Student: The target is the protein Smg homolog from Neisseria meningitidis serogroup B.

Target sequence: MTEVIAYLIEHFQDFDTCPPPEDLGMLLEEAGFDTMEIGNTLMMMEVLLNSSEFSAEPADSGALRVYSKEETDNLPQEVMGLMQYLIEEKAVSCEQREIIIHALMHIPGDEITVDTAKVLTLLLLWANKSELPVLVGDELMSALLLDNKPTMN

Starting minibinder sequence: GLEEVIRQLEALDRVHRRHVADIRADPGLSEEEQARRAARMDERFGGIRPFYLRVIARLRAEQQ

Structure prediction before any mutation:
Amino acid sequence: MTEVIAYLIEHFQDFDTCPPPEDLGMLLEEAGFDTMEIGNTLMMMEVLLNSSEFSAEPADSGALRVYSKEETDNLPQEVMGLMQYLIEEKAVSCEQREIIIHALMHIPGDEITVDTAKVLTLLLLWANKSELPVLVGDELMSALLLDNKPTMN
Amino acid sequence: GLEEVIRQLEALDRVHRRHVADIRADPGLSEEEQARRAARMDERFGGIRPFYLRVIARLRAEQQ
Repeated sequence: MTEVIAYLIEHFQDFDTCPPPEDLGMLLEEAGFDTMEIGNTLMMMEVLLNSSEFSAEPADSGALRVYSKEETDNLPQEVMGLMQYLIEEKAVSCEQREIIIHALMHIPGDEITVDTAKVLTLLLLWANKSELPVLVGDELMSALLLDNKPTMN
Repeated sequence: GLEEVIRQLEALDRVHRRHVADIRADPGLSEEEQARRAARMDERFGGIRPFYLRVIARLRAEQQ
């Protein structure tokens, strides 16, 4: 799932340097990625770009986010916990948190998952040209790519 | 499989229609601005659709 994301980050600086979606899909097919994973990635990128066009109301950083009934009906507790964790670690801003939540509410599928939230977070950080600490981005990427065995020596 | 790709395309079309509907219903946008943003959504989602159609055609040919 995250192998396509790692490829994008390695070969392109941000969304602006990527080719149009059809051409990007062909490049990813030539690189040997799974068709379903490619389609999911393209769709998530477009939903994220559309969510970035919304102005989120400023939220008090450090305060708990109050979720609406519609959000609590659709967002799992573990996803809301991830959002709080990312804010506390200063991995995302409050504006970025609102973009991620909006995108999660607009991604098609049966269930919103923590894995989807992690993917959207990585895509957003990459799209914003890494204005955030690089180390946090690398740790999140490693967790997504090496979730079985993060060994430190 | 073919059924999964068709479901993804249907989901893409639903997402597209929802975004366009949200733009058209936004009271803060003039009709002119609504039209411009809707056209941009059509372009963005229209760029993805050909990829899915190519994959569907390929998978159907593989089934015979």

Tutor: All structures and outcomes here are a model's predictions, plausible but unconfirmed by measurement.

Student: The first mutation is R44M. Arg44, on the binder's second helix, hydrogen-bonds to target Asn50 and forms a salt bridge with target Glu53. How would you characterise the effect on binding?

Tutor: Unfavourable: binding is predicted to suffer. The variant cannot be placed reliably on the target, so its contacts are uncertain. Methionine is long but lacks arginine's charge and hydrogen-bond donors, which probably suits this polar patch poorly. The starting design remains the baseline.

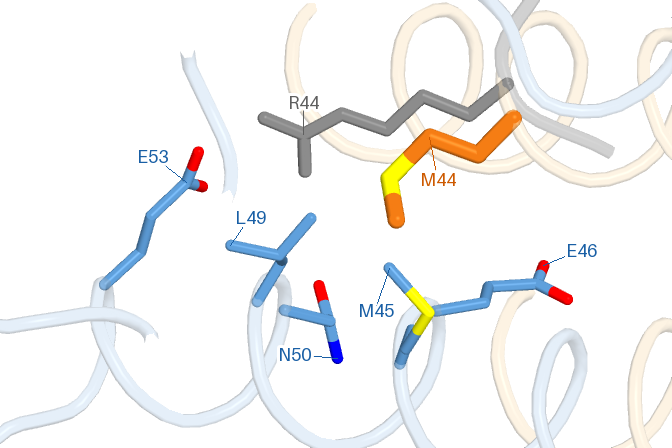
R44M beside target Glu46, Asn50 and Glu53, with the old side chain in gray, the new one in orange and target residues in blue. The close-ups each come from a single predicted structure, whose polar contacts are dashed; the description keeps to bonds found in a majority of the models.

Student: On the binder's first helix, Arg18 rests against target His106. Would you expect R18E to help the binder engage?

Tutor: No, predicted engagement seems unaffected. Glu18 finds no lasting partner, and binder His19 loses its contact with target Asn50, while binder Arg37 gains a hydrogen bond to the backbone of target Glu53. These changes may offset each other. Arg18 stays.

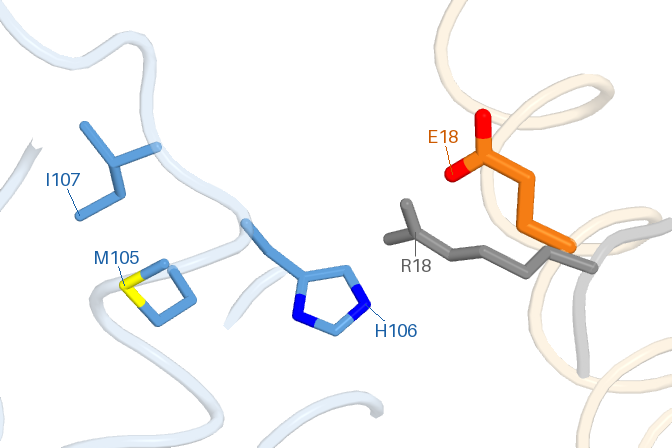
R18E near target Met105, His106 and Ile107.

Student: Ile48, on the binder's second helix, touches target Pro21, Leu42 and Glu46. Is the I48V variant predicted to be the better binder?

Tutor: Yes, predicted far better, and it becomes the baseline. Valine touches the same residues. Elsewhere, binder Leu12 meets target Met43, and binder His19 takes over from Arg44 in hydrogen-bonding to target Asn50. A smaller side chain may let the helices settle differently, though the local contacts don't explain so large a gain.

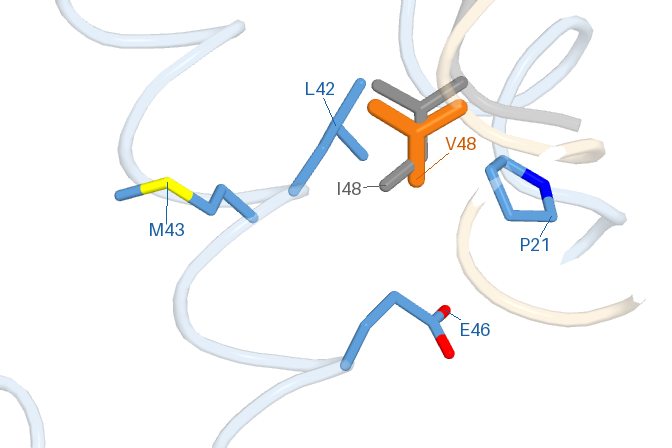
I48V among target Pro21, Leu42, Met43 and Glu46.

Student: Binder His19, on the first helix, now lies against target Val47, Asn50 and His106, with that hydrogen bond to Asn50. What is the effect of H19I?

Tutor: Strongly favourable: predicted binding improves greatly. Isoleucine keeps those neighbours without the hydrogen bond, so nonpolar packing probably matters more here. Binder Arg36 and Arg37 engage target Glu53 as binder Arg44 lets go of it, and binder Val5 touches target Met36. The baseline is now I48V+H19I.

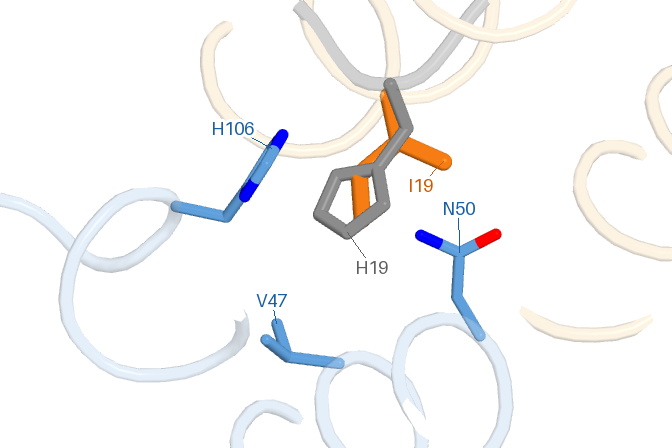
H19I with target Val47, Asn50 and His106.

Student: Binder Met41, on the second helix, also contacts target Asn50. Would you expect M41Y to help?

Tutor: No, it is expected to hinder engagement severely. No dependable bound arrangement emerges. A likely reason is that the rigid, bulky ring cannot fit where flexible methionine does. The baseline keeps Met41.

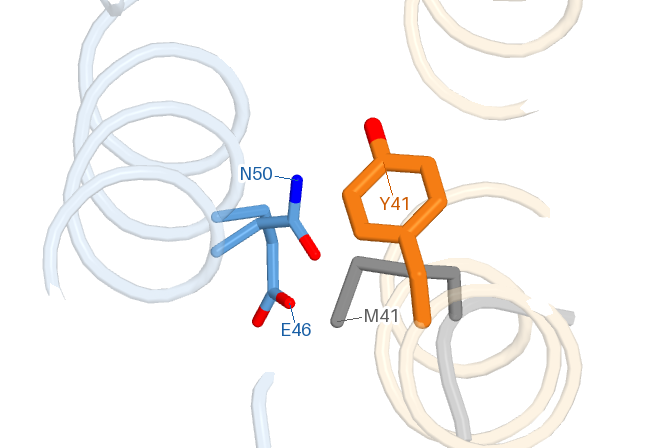
M41Y beside target Glu46 and Asn50.

Student: Pro50, within the binder's second helix, only grazes target Glu22. Is P50R predicted to bind better?

Tutor: Yes, predicted better. Arg50 lies along Glu22 and forms a salt bridge with it, although some polar contacts disappear, including the bridge from binder Arg54 to target Glu29. The new charge pair could help, as could removing proline, which lacks the backbone hydrogen-bond donor a helix uses. This step cannot separate the two. The baseline becomes I48V+H19I+P50R.

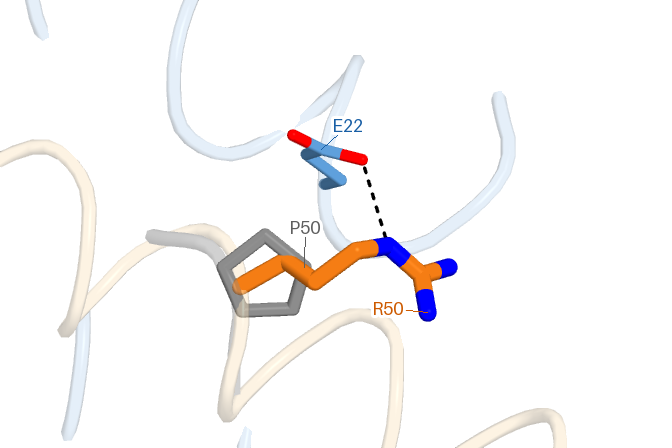
P50R next to target Glu22.

Student: Further along that helix, binder Val55 touches target Thr35. How would you characterise V55F?

Tutor: Neutral: modelled binding is essentially unaltered. Phenylalanine also touches Thr35, while binder Glu4 loses contact with target Met36. The larger ring finds no additional partner, which may be why it adds nothing. Val55 stays.

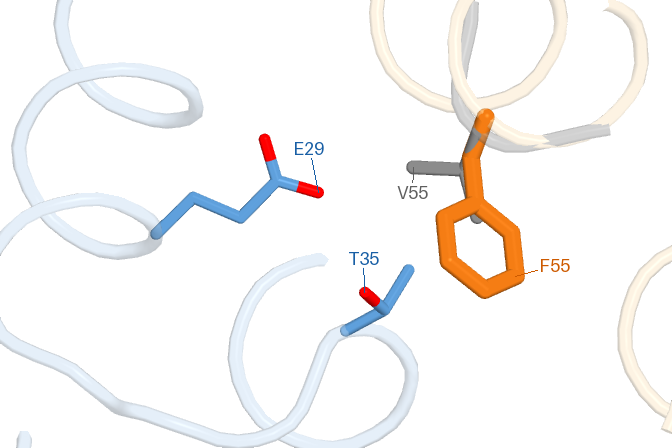
V55F near target Glu29 and Thr35.

Student: Asp26, in the binder's loop, just brushes target Phe54. Should D26Y help engagement?

Tutor: No, engagement seems unaffected in the prediction. Tyrosine does settle against Phe54, but both residues sit in loops, where an aromatic contact may be too mobile or exposed to contribute much. The mutation is not carried forward.

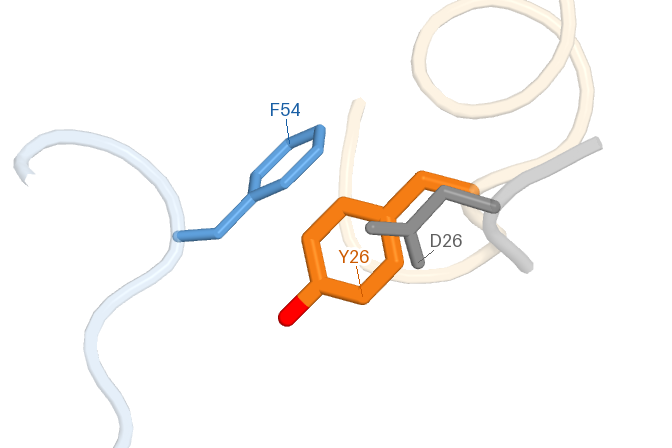
D26Y beside target Phe54.

Student: Binder Phe51, on the second helix, spreads across target Gly25, Glu29, Thr35, Ile38 and Leu42. Is F51H predicted to be the better binder?

Tutor: No, predicted comparable. Histidine retains target Gly25, Glu29 and Leu42. Binder Val5 and Val55 lose their contacts, but binder Arg54 regains its salt bridge with target Glu29, perhaps making up for the reduced packing. The baseline is unchanged.

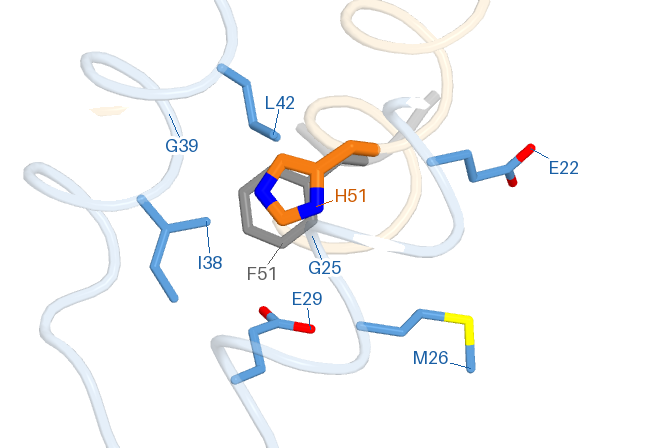
F51H among target Gly25, Glu29, Ile38 and Leu42.

Student: With binder Phe51 still covering that patch, what is the effect of F51D?

Tutor: Very unfavourable: predicted binding suffers greatly. The binder adopts a different pose, with Asp51 touching target Phe54 and hydrogen-bonding to target His102 and His106. The original site probably rejects a carboxylate next to the target's nonpolar Ile38 and Leu42 and acidic Glu29. New hydrogen bonds alone are no sign of improvement, and Phe51 stays.

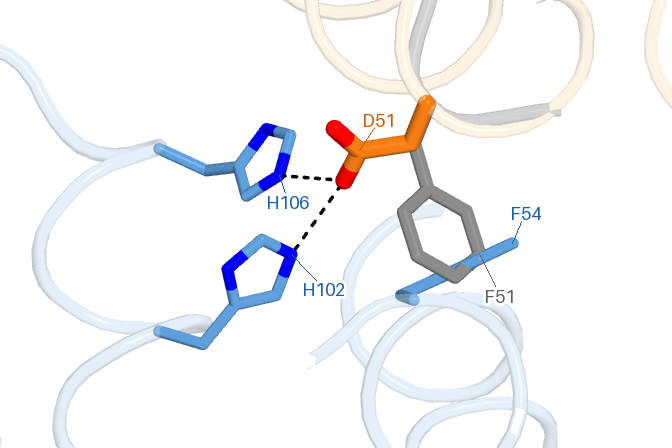
F51D with target Phe54, His102 and His106, the old binder overlaid on the new pose.

Student: Would you expect F51I, replacing the same ring with a branched side chain, to help?

Tutor: No, computed engagement is about the same. Ile51 touches only target Glu22, and some packing elsewhere is lost, while binder Tyr52 reaches target Thr35 and binder Arg54 pairs with target Glu29. Neighbours seem able to compensate, so the ring looks less essential than its broad footprint suggests. The baseline still keeps it.

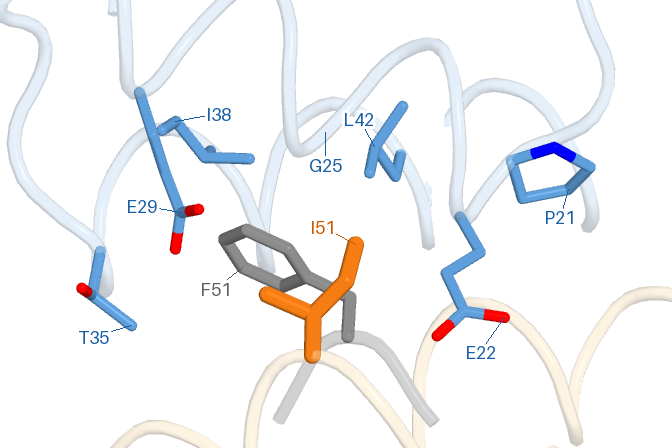
F51I near target Glu22, Glu29, Thr35 and Leu42.

Student: Binder Gln8, on the first helix, leans on target Met36 and hydrogen-bonds to its backbone. Is Q8N predicted to bind better?

Tutor: No, predicted comparable. Asparagine still touches Met36 and hydrogen-bonds to target Asn40 instead. The shorter amide apparently trades one bond for another of similar worth, and Gln8 remains.

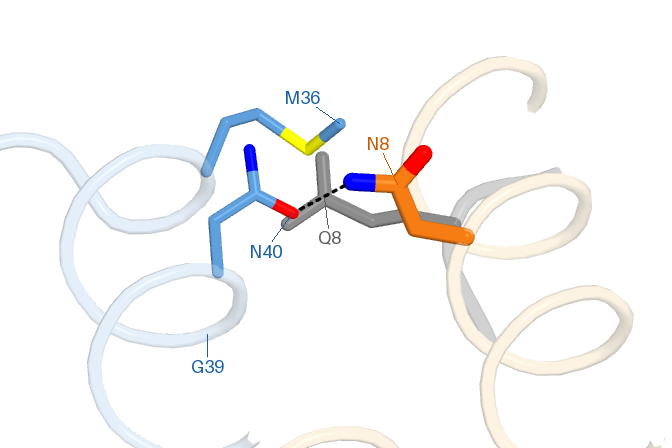
Q8N with target Met36, Gly39 and Asn40.

Student: On the same helix, binder Asp22 hydrogen-bonds to target His106. How would you characterise D22S?

Tutor: Neutral: predicted binding holds steady. Serine also hydrogen-bonds to His106, suggesting that a small polar group is enough and the negative charge is dispensable. The baseline retains Asp22.

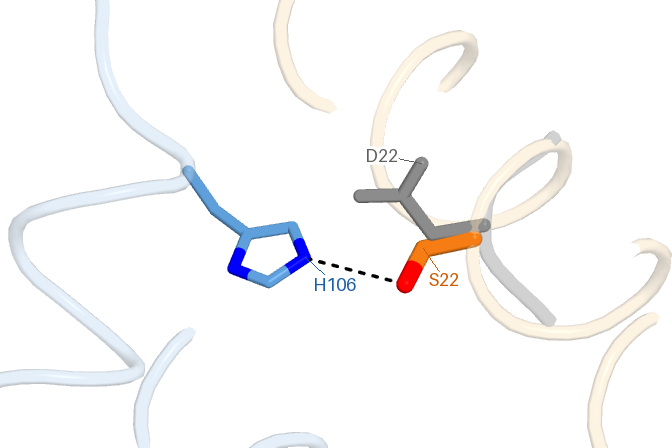
D22S beside target His106.

Student: Binder Arg50 lies against target Glu22 and makes a salt bridge with it. Would you expect R50N to help?

Tutor: No, modelled engagement seems unaffected. Asparagine still touches Glu22, without the salt bridge. That suggests the earlier gain owes more to replacing proline than to adding charge. Arg50 stays.

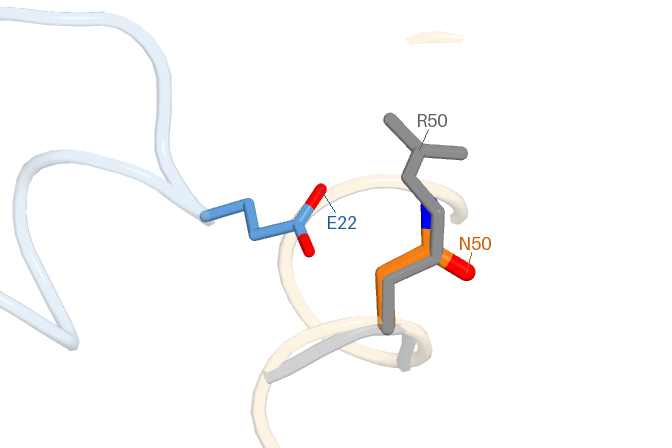
R50N next to target Glu22.

Student: R50K puts a different positive side chain in place of that bridging arginine. Is it predicted to be the better binder?

Tutor: No, predicted comparable. Lysine contacts target Glu22 but forms no salt bridge despite its charge. Arginine, asparagine and lysine all fare alike, which again points to relief from proline. The baseline stands.

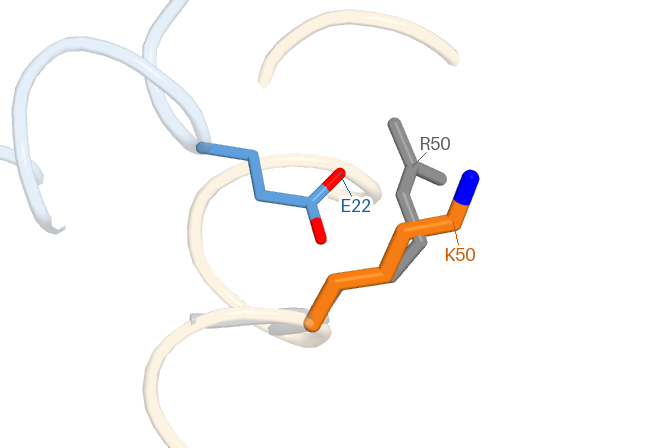
R50K beside target Glu22.

Student: In the current baseline, binder Arg18 forms a salt bridge with target Glu70 and a hydrogen bond to the backbone of target Met105. What is the effect of R18F?

Tutor: Neutral: binding is expected to be much the same. Phenylalanine gives up both interactions and rests on target His106. Binder Arg40 and Met41 gain contact with target Leu49, but binder Glu33 comes near the like-charged target Glu53, and binder Phe51 leaves target Thr35. Gains and losses plausibly cancel, and Arg18 is kept.

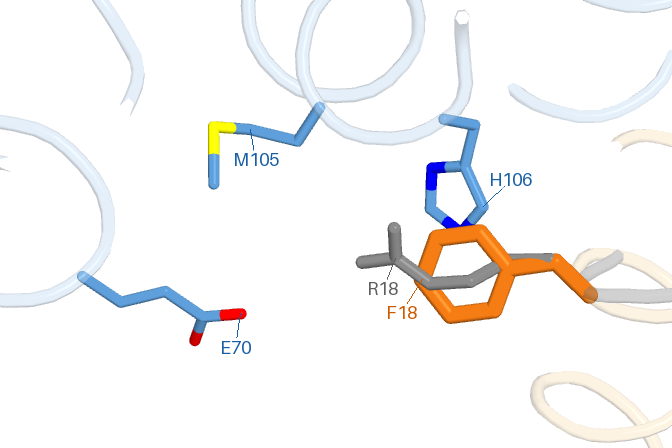
R18F with target Glu70, Met105 and His106.

Student: Binder Val48 sits against target Pro21 and Leu42. Would you expect V48I, restoring the starting residue, to help?

Tutor: No, predicted engagement hardly changes, so Val48 stays. Isoleucine touches the same pair, while binder Arg18 loses its bridge to target Glu70 and binder Arg37 its bond to the backbone of target Glu53. Valine's large earlier advantage does not reappear with binder Ile19 and Arg50 present. Its value may depend on the surrounding sequence, though the contacts don't show how.

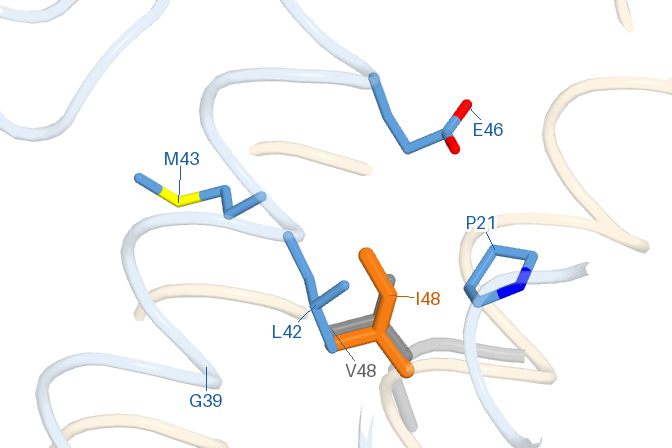
V48I among target Pro21, Leu42, Met43 and Glu46.

Student: Which design comes out best overall?

Tutor: I48V+H19I+P50R, which is predicted to bind far better than the start and has a confidently modelled interface.

Final sequence: GLEEVIRQLEALDRVHRRIVADIRADPGLSEEEQARRAARMDERFGGVRRFYLRVIARLRAEQQ

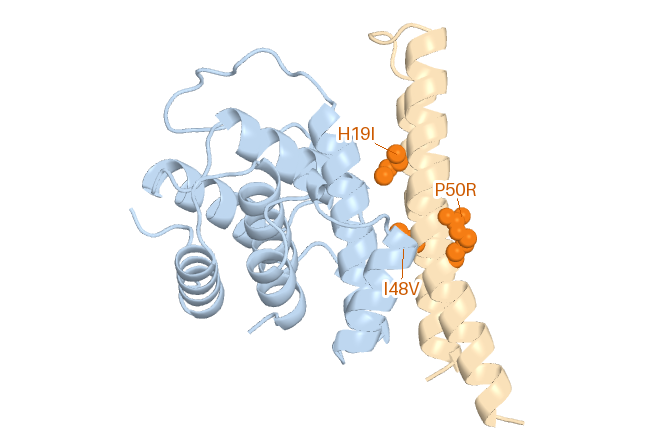
The whole final complex, with the target in pale blue, the binder in pale orange and the side chains of I48V+H19I+P50R as orange spheres.

Student: What does this target want from a binder, then?

Tutor: The predictions favour nonpolar packing from both helices. On the first, binder Ile19 is much preferred to histidine against target Val47, Asn50 and His106, with binder Leu12 and Val15 covering target Met43. On the second, they favour a branched hydrophobic residue at position 48 against target Pro21 and Leu42, with valine matching or beating isoleucine, and flexible Met41 against target Asn50. Binder Phe51 covers the patch around target Ile38 and Leu42, although histidine and isoleucine are tolerated.

Around that core, binder arginines meet the target's glutamates: Arg37 and Arg40 pair with Glu53, Arg44 with Glu46, and Arg58 with Glu29. Of these, only Arg44 is varied, and it is preferred to methionine. Binder position 50 accepts arginine, lysine or asparagine, and the mutations tried at 8, 18, 22, 26 and 55 make little difference.

In the binder, the predictions argue against proline at 50, methionine at 44 and, most strongly, bulky tyrosine at 41 or negatively charged aspartate at 51.